The target is a bacterial hemerythrin domain-containing protein: MKRSAELRGLSEEHHHGLVAARRLRLAAEGKAPLAEAIAWFLDAWRGQIQPHFRAEEEVLLPEFARARAPDDPLIVRTLTEHVGLRRAVRDLTQALEDTPQSDLGERQRLLAGEIGRALEAHIRFEERILFPAIESALLPAASGRLADLGREPSGGPRGGRIGCGLEGRARKLP

The starting design is a minibinder of 67 residues: MDEAFAREVFALIALARYLYESEAEGRGGMTREEFDRFYDRIDEAKSLEELREIHAELLRWLAERDR

Computed backbone of the complex, before any changes:
């Protein structure tokens, strides 16, 4: 079953997030260098994972909310997990600022493990539960009804105004 | 936690985006740089009190746009 183009782009980004999450988990288990895994993760967090979260929050979830409700349990869960991950990354960043880079300890290891596990679980939730629910709510069954009325479906995305970006949906994030 | 916190975050992102889209429509809204700064503040907020302060600022922005 193929995903829509916009969900496919987000789903491709999940692969990189899963790699980063797995590296953090392995490092927290003593199976890979901790400082290196954290550095790699934080680079990915700033350059890819946070922009990915913002694309979901700014574009995808509002579209889903219009088809369902703004307080849909899947929307609330997604946002709660994003907030939790942002808090955990802030805690890790603070722990790194408090400690010389060569002296990473148990606090940084525990935070890395928690982030790696939470990020992996979050991505799997999006792939297995959230994205299928969004596809079901937004799938083009409506275009079949338009065709039955003798009309060509011609809807583009709604973001005809500037500022919605094109990503995509997004304007290219830094 | 918090479902209440997450719901407020979502509402603030939506309001900020609405103001940003108003600028694109030429109605004196919010520039992309202003929108990104509000987004950063929403992401960095640690409490409902901080979100409420951001909310008040966005409402003042909306009121000023409509003058």

Every structure and every effect on binding described here is a computational prediction, not a measurement.

The site is mostly helical. Target Leu61, Pro62, Ile75, Val76, Leu79 and Val83 form a hydrophobic surface, beside which lie the acidic Glu57 and Glu58 and the basic Arg54, Arg86 and Arg90. The binder's first helix covers the hydrophobic surface with Phe5, Ala6 and Phe10, while its second helix meets the charged region with Phe35, Tyr39, Asp40 and Asp43. Each variant is made from, and compared with, the best design so far, called the template. All mutations are in the binder.

The first variant, Tyr20Leu/Ala24Glu, shows a large decrease in predicted affinity. Neither Tyr20 in helix 1 nor Ala24 in the following loop has a steady partner on the target, and the variant cannot be placed reliably. The contacts do not explain the loss, and the starting design remains the template.

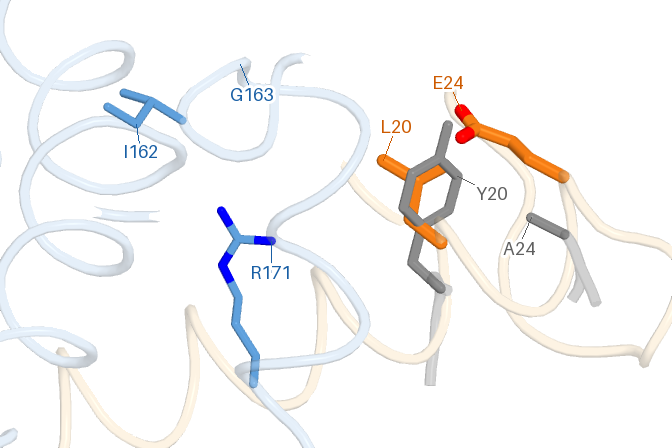
Tyr20Leu/Ala24Glu near target Ile162, Gly163 and Arg171, with old side chains gray, new ones orange and target residues blue. In every panel, a dashed line is a polar contact in that particular model; only those that persist from model to model count as bonds in the text.

With Phe10Met/Ile13Lys, predicted affinity decreases sharply. The Phe10 ring lies against target Leu61, Pro62, Ile75 and Leu79, of which methionine retains only Leu79. One turn along helix 1, Lys13 replaces packing against target Glu57 with a salt bridge, but also brings a positive charge close to target Arg86. The binder shifts, losing three other salt bridges and gaining one. Poorer hydrophobic coverage and charge repulsion may both contribute.

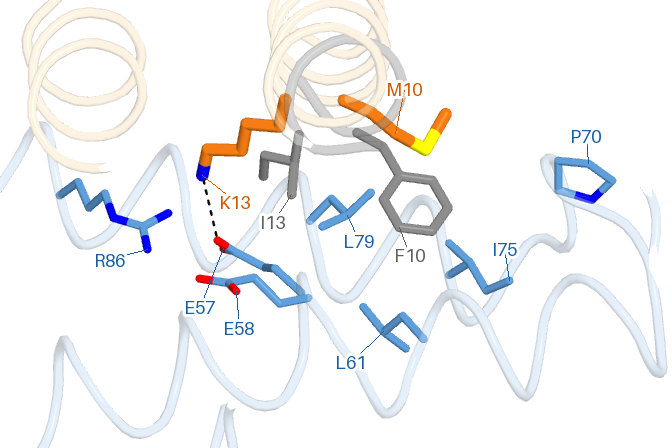
Phe10Met/Ile13Lys among target Glu57, Leu61, Ile75, Leu79 and Arg86.

Arg32Glu/Tyr39Leu, in helix 2, greatly decreases predicted affinity. Arg32 only grazes target Lys172 and Leu173. Tyr39, however, rests on target Arg54 and Glu58 and hydrogen bonds to target Glu57 and the Arg54 backbone. Leucine has neither the ring nor the hydroxyl, which is a plausible cause, although the variant gives no dependable complex to inspect.

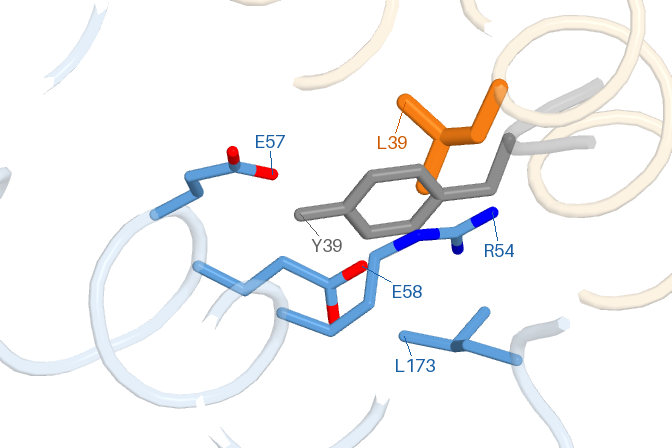
Tyr39Leu with target Arg54, Glu57, Glu58 and Leu173.

For Glu3Gln/Arg17Ile, the decrease in predicted affinity is also large. In the template's first helix, Glu3 touches target Val76 and Arg17 forms a salt bridge with target Glu58. The variant's binding mode is uncertain, but a short, nonpolar isoleucine cannot supply that ion pair, which may be part of the cost.

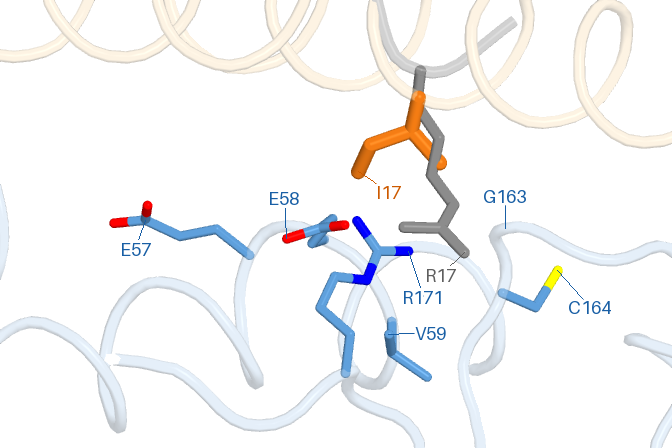
Arg17Ile laid onto the template's pose, near target Glu57, Glu58 and Val59.

Tyr20Leu/Leu48Phe decreases predicted affinity steeply. Leu48 sits in helix 3 and, like Tyr20, makes no lasting contact with the target. No reliable pose emerges. An effect on the binder's own packing is conceivable, but the interface offers no explanation.

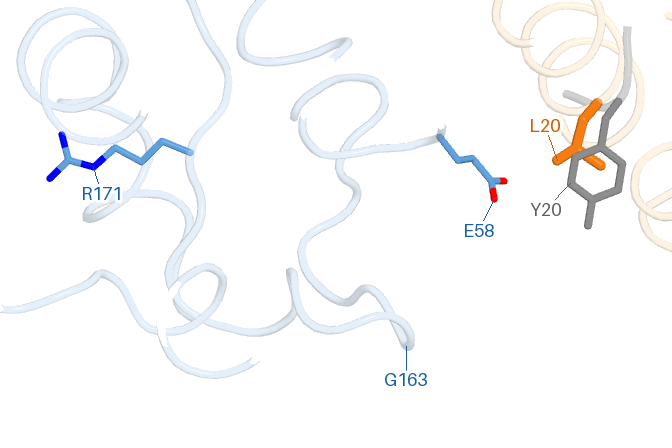
Tyr20Leu with target Glu58, Gly163 and Arg171.

In Tyr20Leu/Asp43Asn, predicted affinity decreases. Position 20 has no steady contact before or after. Asp43 forms salt bridges with target Arg54 and Arg86, although it also lies near the like charge of target Glu57. Neutral Asn43 hydrogen bonds to target Arg86 and keeps a backbone hydrogen bond to target Arg90. As the binder moves, Asp36 replaces Asp40 as the partner of target Arg54, and Tyr39 leaves target Glu58. Weaker charge pairing could be responsible, but so could Tyr20Leu.

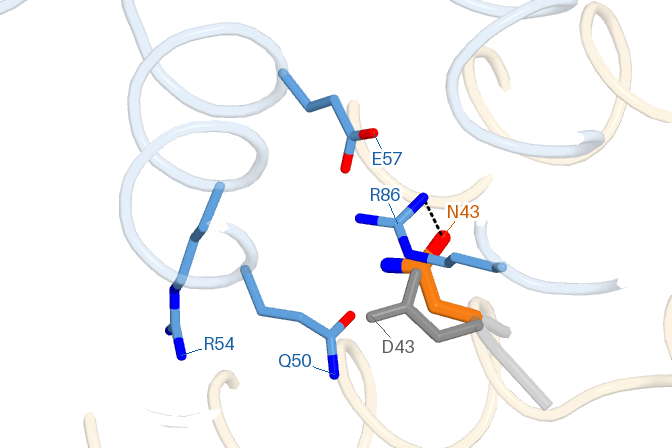
Asp43Asn with target Gln50, Arg54, Glu57 and Arg86.

Arg17Glu/Asp43Tyr produces a large decrease in predicted affinity. Both mutations remove salt-bridging groups. In the template's pose, Glu17 would face the like charge of target Glu58, and a bulky ring would replace the carboxylate beside target Arg54 and Arg86. Either could be harmful, though the variant's own placement is unresolved.

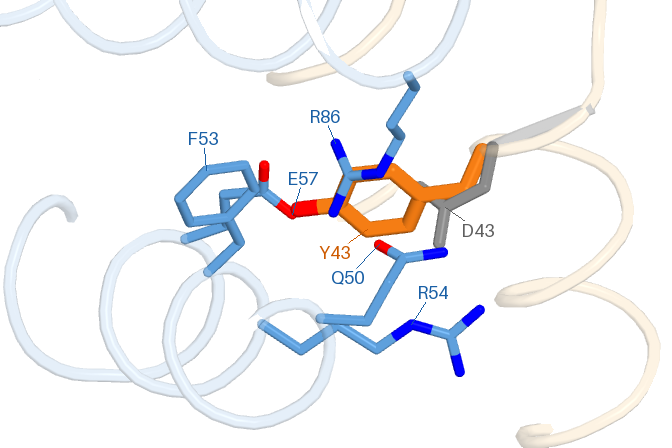
Asp43Tyr laid onto the template's pose, near target Phe53, Arg54, Glu57 and Arg86.

With Glu21Leu/Ala45Val, predicted affinity again decreases greatly. Glu21 in helix 1 has no consistent target contact, and Ala45, in the loop after helix 2, only brushes target Arg90. The more hydrophobic variant has no well-defined pose, a result these sparse contacts cannot account for.

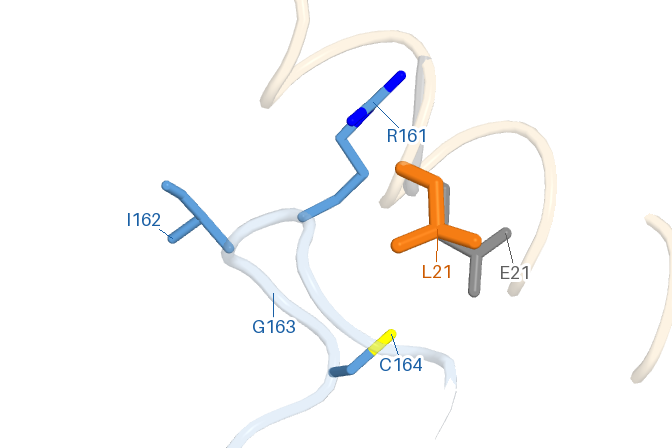
Glu21Leu laid onto the template's pose, beside target Arg161, Ile162, Gly163 and Cys164.

Phe35Trp/Asp40Met strongly decreases predicted affinity. In helix 2 of the template, Phe35 leans on target Glu58 and Asp40 pairs with target Arg54. Methionine gives up that charge pair, and the larger indole may fit poorly. Without a trustworthy model of the complex, both remain possibilities.

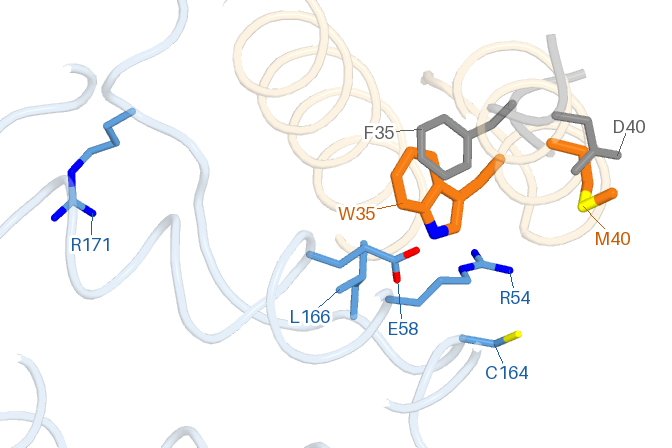
Phe35Trp/Asp40Met with target Arg54, Glu58, Cys164 and Leu166.

Glu3Ala/Phe5Tyr brings a large decrease in predicted affinity. Near the start of helix 1, Ala3 loses the contact that Glu3 makes with target Val76, while Tyr5 lies on target Val83 as phenylalanine does. In the shifted pose Phe10 reaches target Pro70, but Arg17 trades its salt bridge with target Glu58 for a hydrogen bond to that residue's backbone, and Asp43 loses its bridge to target Arg54. These losses may outweigh the added packing.

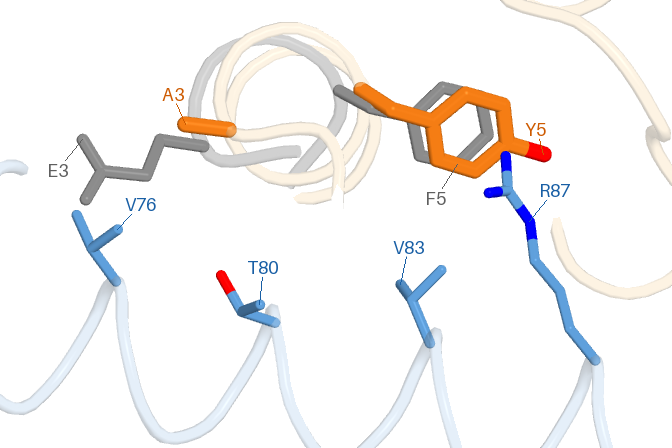
Glu3Ala/Phe5Tyr with target Val76, Thr80, Val83 and Arg87.

With Phe5Tyr/Ala14Leu, predicted affinity increases. Tyr5 again keeps the contact with target Val83, and Leu14 in helix 1 reaches target Pro62, where alanine makes no steady contact. The binder resettles, adding contacts from Phe10 to target Pro70 and from Arg17 to target Leu166, though Arg17 loses its salt bridge to target Glu58. Because the preceding variant also carries Tyr5, the contrast suggests that keeping Glu3, extending the hydrophobic face with Leu14, or both, makes the difference. This variant becomes the template.

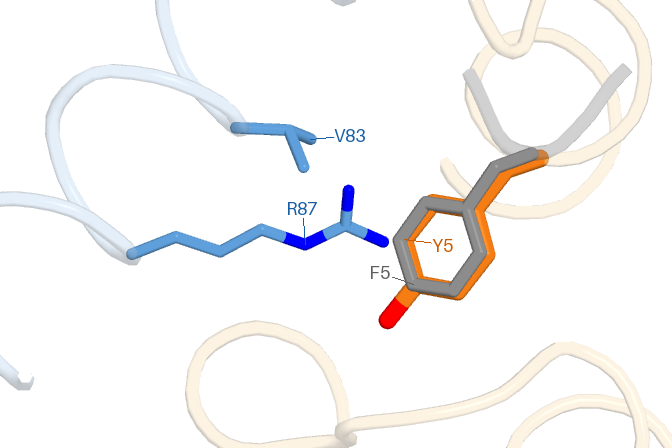
Phe5Tyr with target Val83 and Arg87.

Ile13Glu/Tyr39Glu decreases predicted affinity severely. Ile13 lies against target Glu57, and Tyr39 hydrogen bonds to that residue while contacting target Arg54 and Glu58. The variant finds no convincing pose, probably because it directs two new carboxylates at an acidic patch while giving up nonpolar packing.

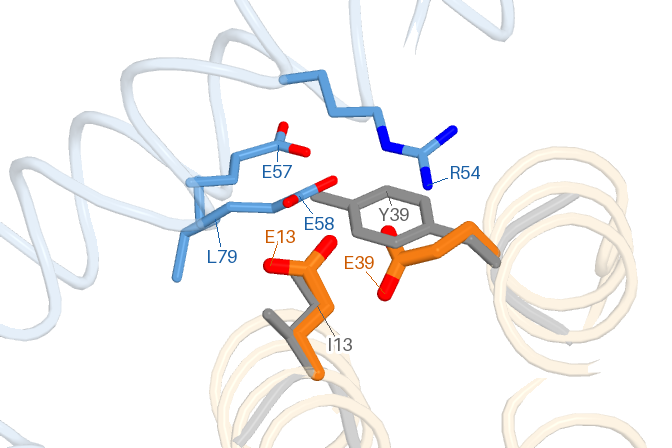
Ile13Glu/Tyr39Glu laid onto the template's pose, with target Arg54, Glu57, Glu58 and Leu79.

For Leu15Phe/Arg32His, predicted affinity decreases. Neither position 15 in helix 1 nor position 32 in helix 2 steadily engages the target, in this template or in the variant. The binder nevertheless moves, and Arg17 parts from target Leu166, so the effect may be indirect.

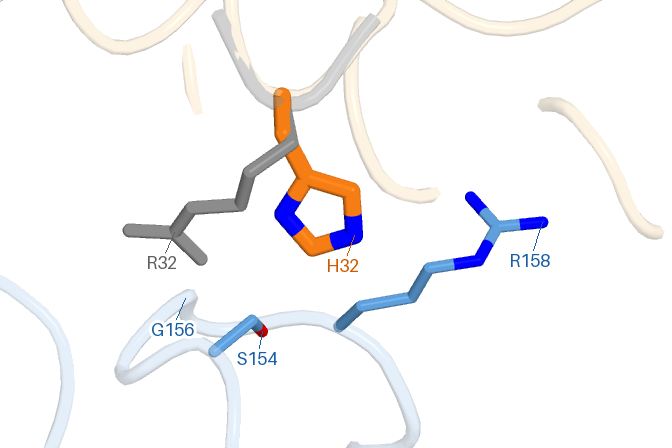
Arg32His, with the template laid onto the variant's pose, near target Ser154, Gly156 and Arg158.

Asp2Asn/Tyr18Phe leaves predicted affinity about the same. Asp2 skims target Thr80 and Arg87, Asn2 skims only Thr80, and position 18 has no regular partner with either ring. Arg17 exchanges its contact with target Leu166 for a salt bridge to target Glu63. These conservative mutations in helix 1 are presumably tolerated because they are peripheral, but they are not carried forward.

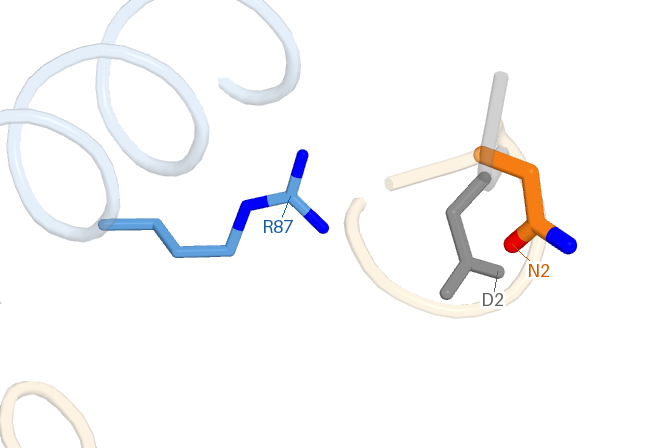
Asp2Asn beside target Arg87.

Phe35Tyr/Asp43Thr increases predicted affinity. Where Phe35 simply rests against target Glu58, Tyr35 hydrogen bonds to it and contacts target Ile162. Thr43 stays against target Arg86, giving up the salt bridge there and the backbone hydrogen bond to target Arg90, but also removing a negative charge from beside target Glu57. In the adjusted pose, Ile13 takes over from Tyr39 in packing against target Glu58, and Arg17 leaves target Leu166 for Ile162 and a salt bridge with Glu63. An added donor and reduced repulsion could each suit the acidic patch, and their effects cannot be separated. Both mutations enter the template.

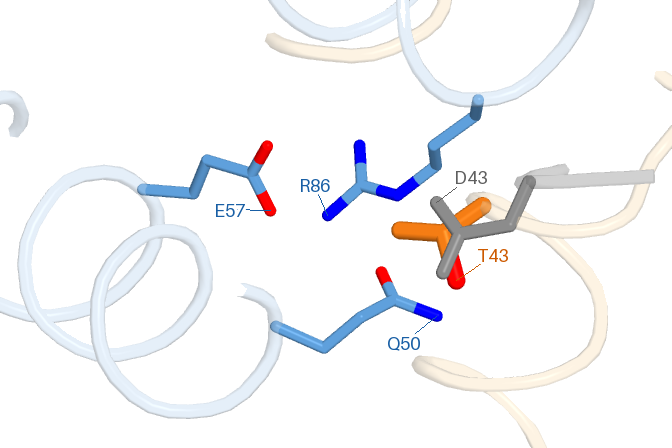
Asp43Thr with target Gln50, Glu57 and Arg86.

With Asp36Asn/Lys46Gln, predicted affinity is essentially unchanged. In helix 2, the salt bridge from Asp36 to target Arg54 becomes a hydrogen bond, and in the following loop Gln46 lies against target Arg90 as lysine does. Binder Arg32 is also no longer close to the like charges of target Arg54 and Arg161, which may offset the lost ion pair. The template is retained.

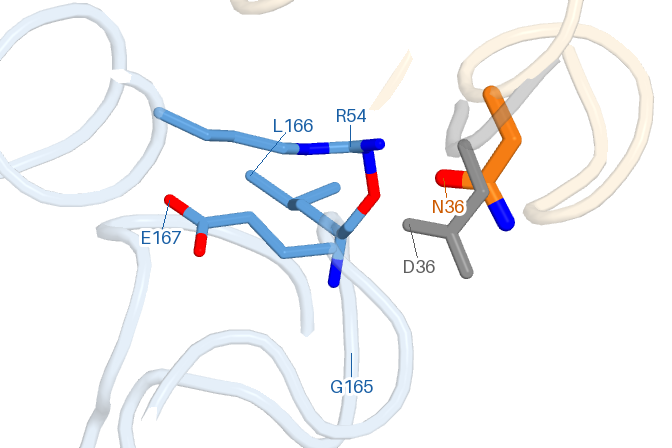
Asp36Asn with target Arg54, Gly165, Leu166 and Glu167.

Phe10Thr/Tyr20Leu causes a large decrease in predicted affinity. In this template Phe10 touches target Leu61, Pro62, Ala65, Pro70, Ile75 and Leu79, and Tyr20 lies on target Ile162. The variant cannot be positioned with any certainty. A small, polar threonine is unlikely to fill the ring's hydrophobic pocket, although Leu20 may share the blame.

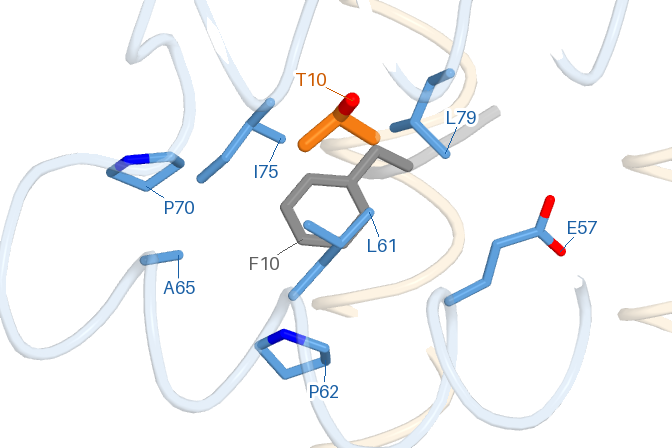
Phe10Thr among target Leu61, Pro62, Ala65, Pro70, Ile75 and Leu79.

The best design is therefore Phe5Tyr/Ala14Leu/Phe35Tyr/Asp43Thr, whose predicted affinity is far above that of the start and whose interface is modelled with confidence: MDEAYAREVFALILLARYLYESEAEGRGGMTREEYDRFYDRITEAKSLEELREIHAELLRWLAERDR

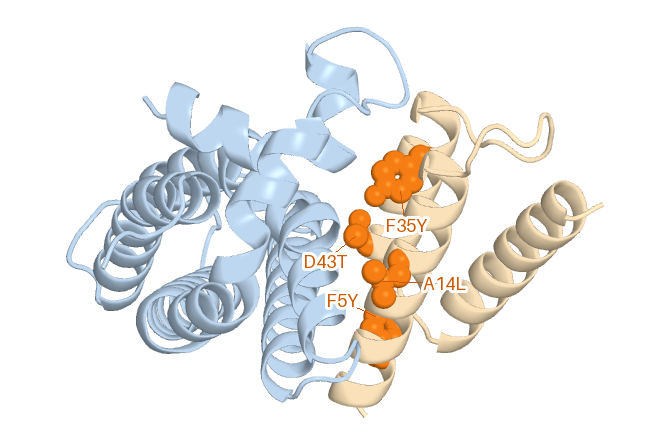
The final complex, with the target pale blue, the binder pale orange and the side chains that differ from the start as orange spheres.

The predictions favor a binder whose first helix covers the target's hydrophobic surface broadly. Phe10 supplies a large aromatic ring at the center, flanked by Ala6 on target Leu79 and Thr80, Leu14 on target Pro62, an aromatic residue at position 5 on target Val83, and the long side chains of Glu3 and Arg7 on target Val76. Toward target Glu57, Glu58 and Glu63, they favor packing and hydrogen bond donors: Ile13, Arg17 and tyrosines at 35 and 39. Beside the target's arginines, negative charge appears optional, since the best design has threonine at 43 and a variant with asparagine at 36 holds level.

Because the mutations come in pairs, the warnings about single positions are inferences. The predictions disfavor replacing the rings at 10 and 39, putting either charge at 13, removing Arg17, and pointing carboxylates at the target's glutamates. They also argue for keeping Tyr20, as every variant with leucine there has lower predicted affinity.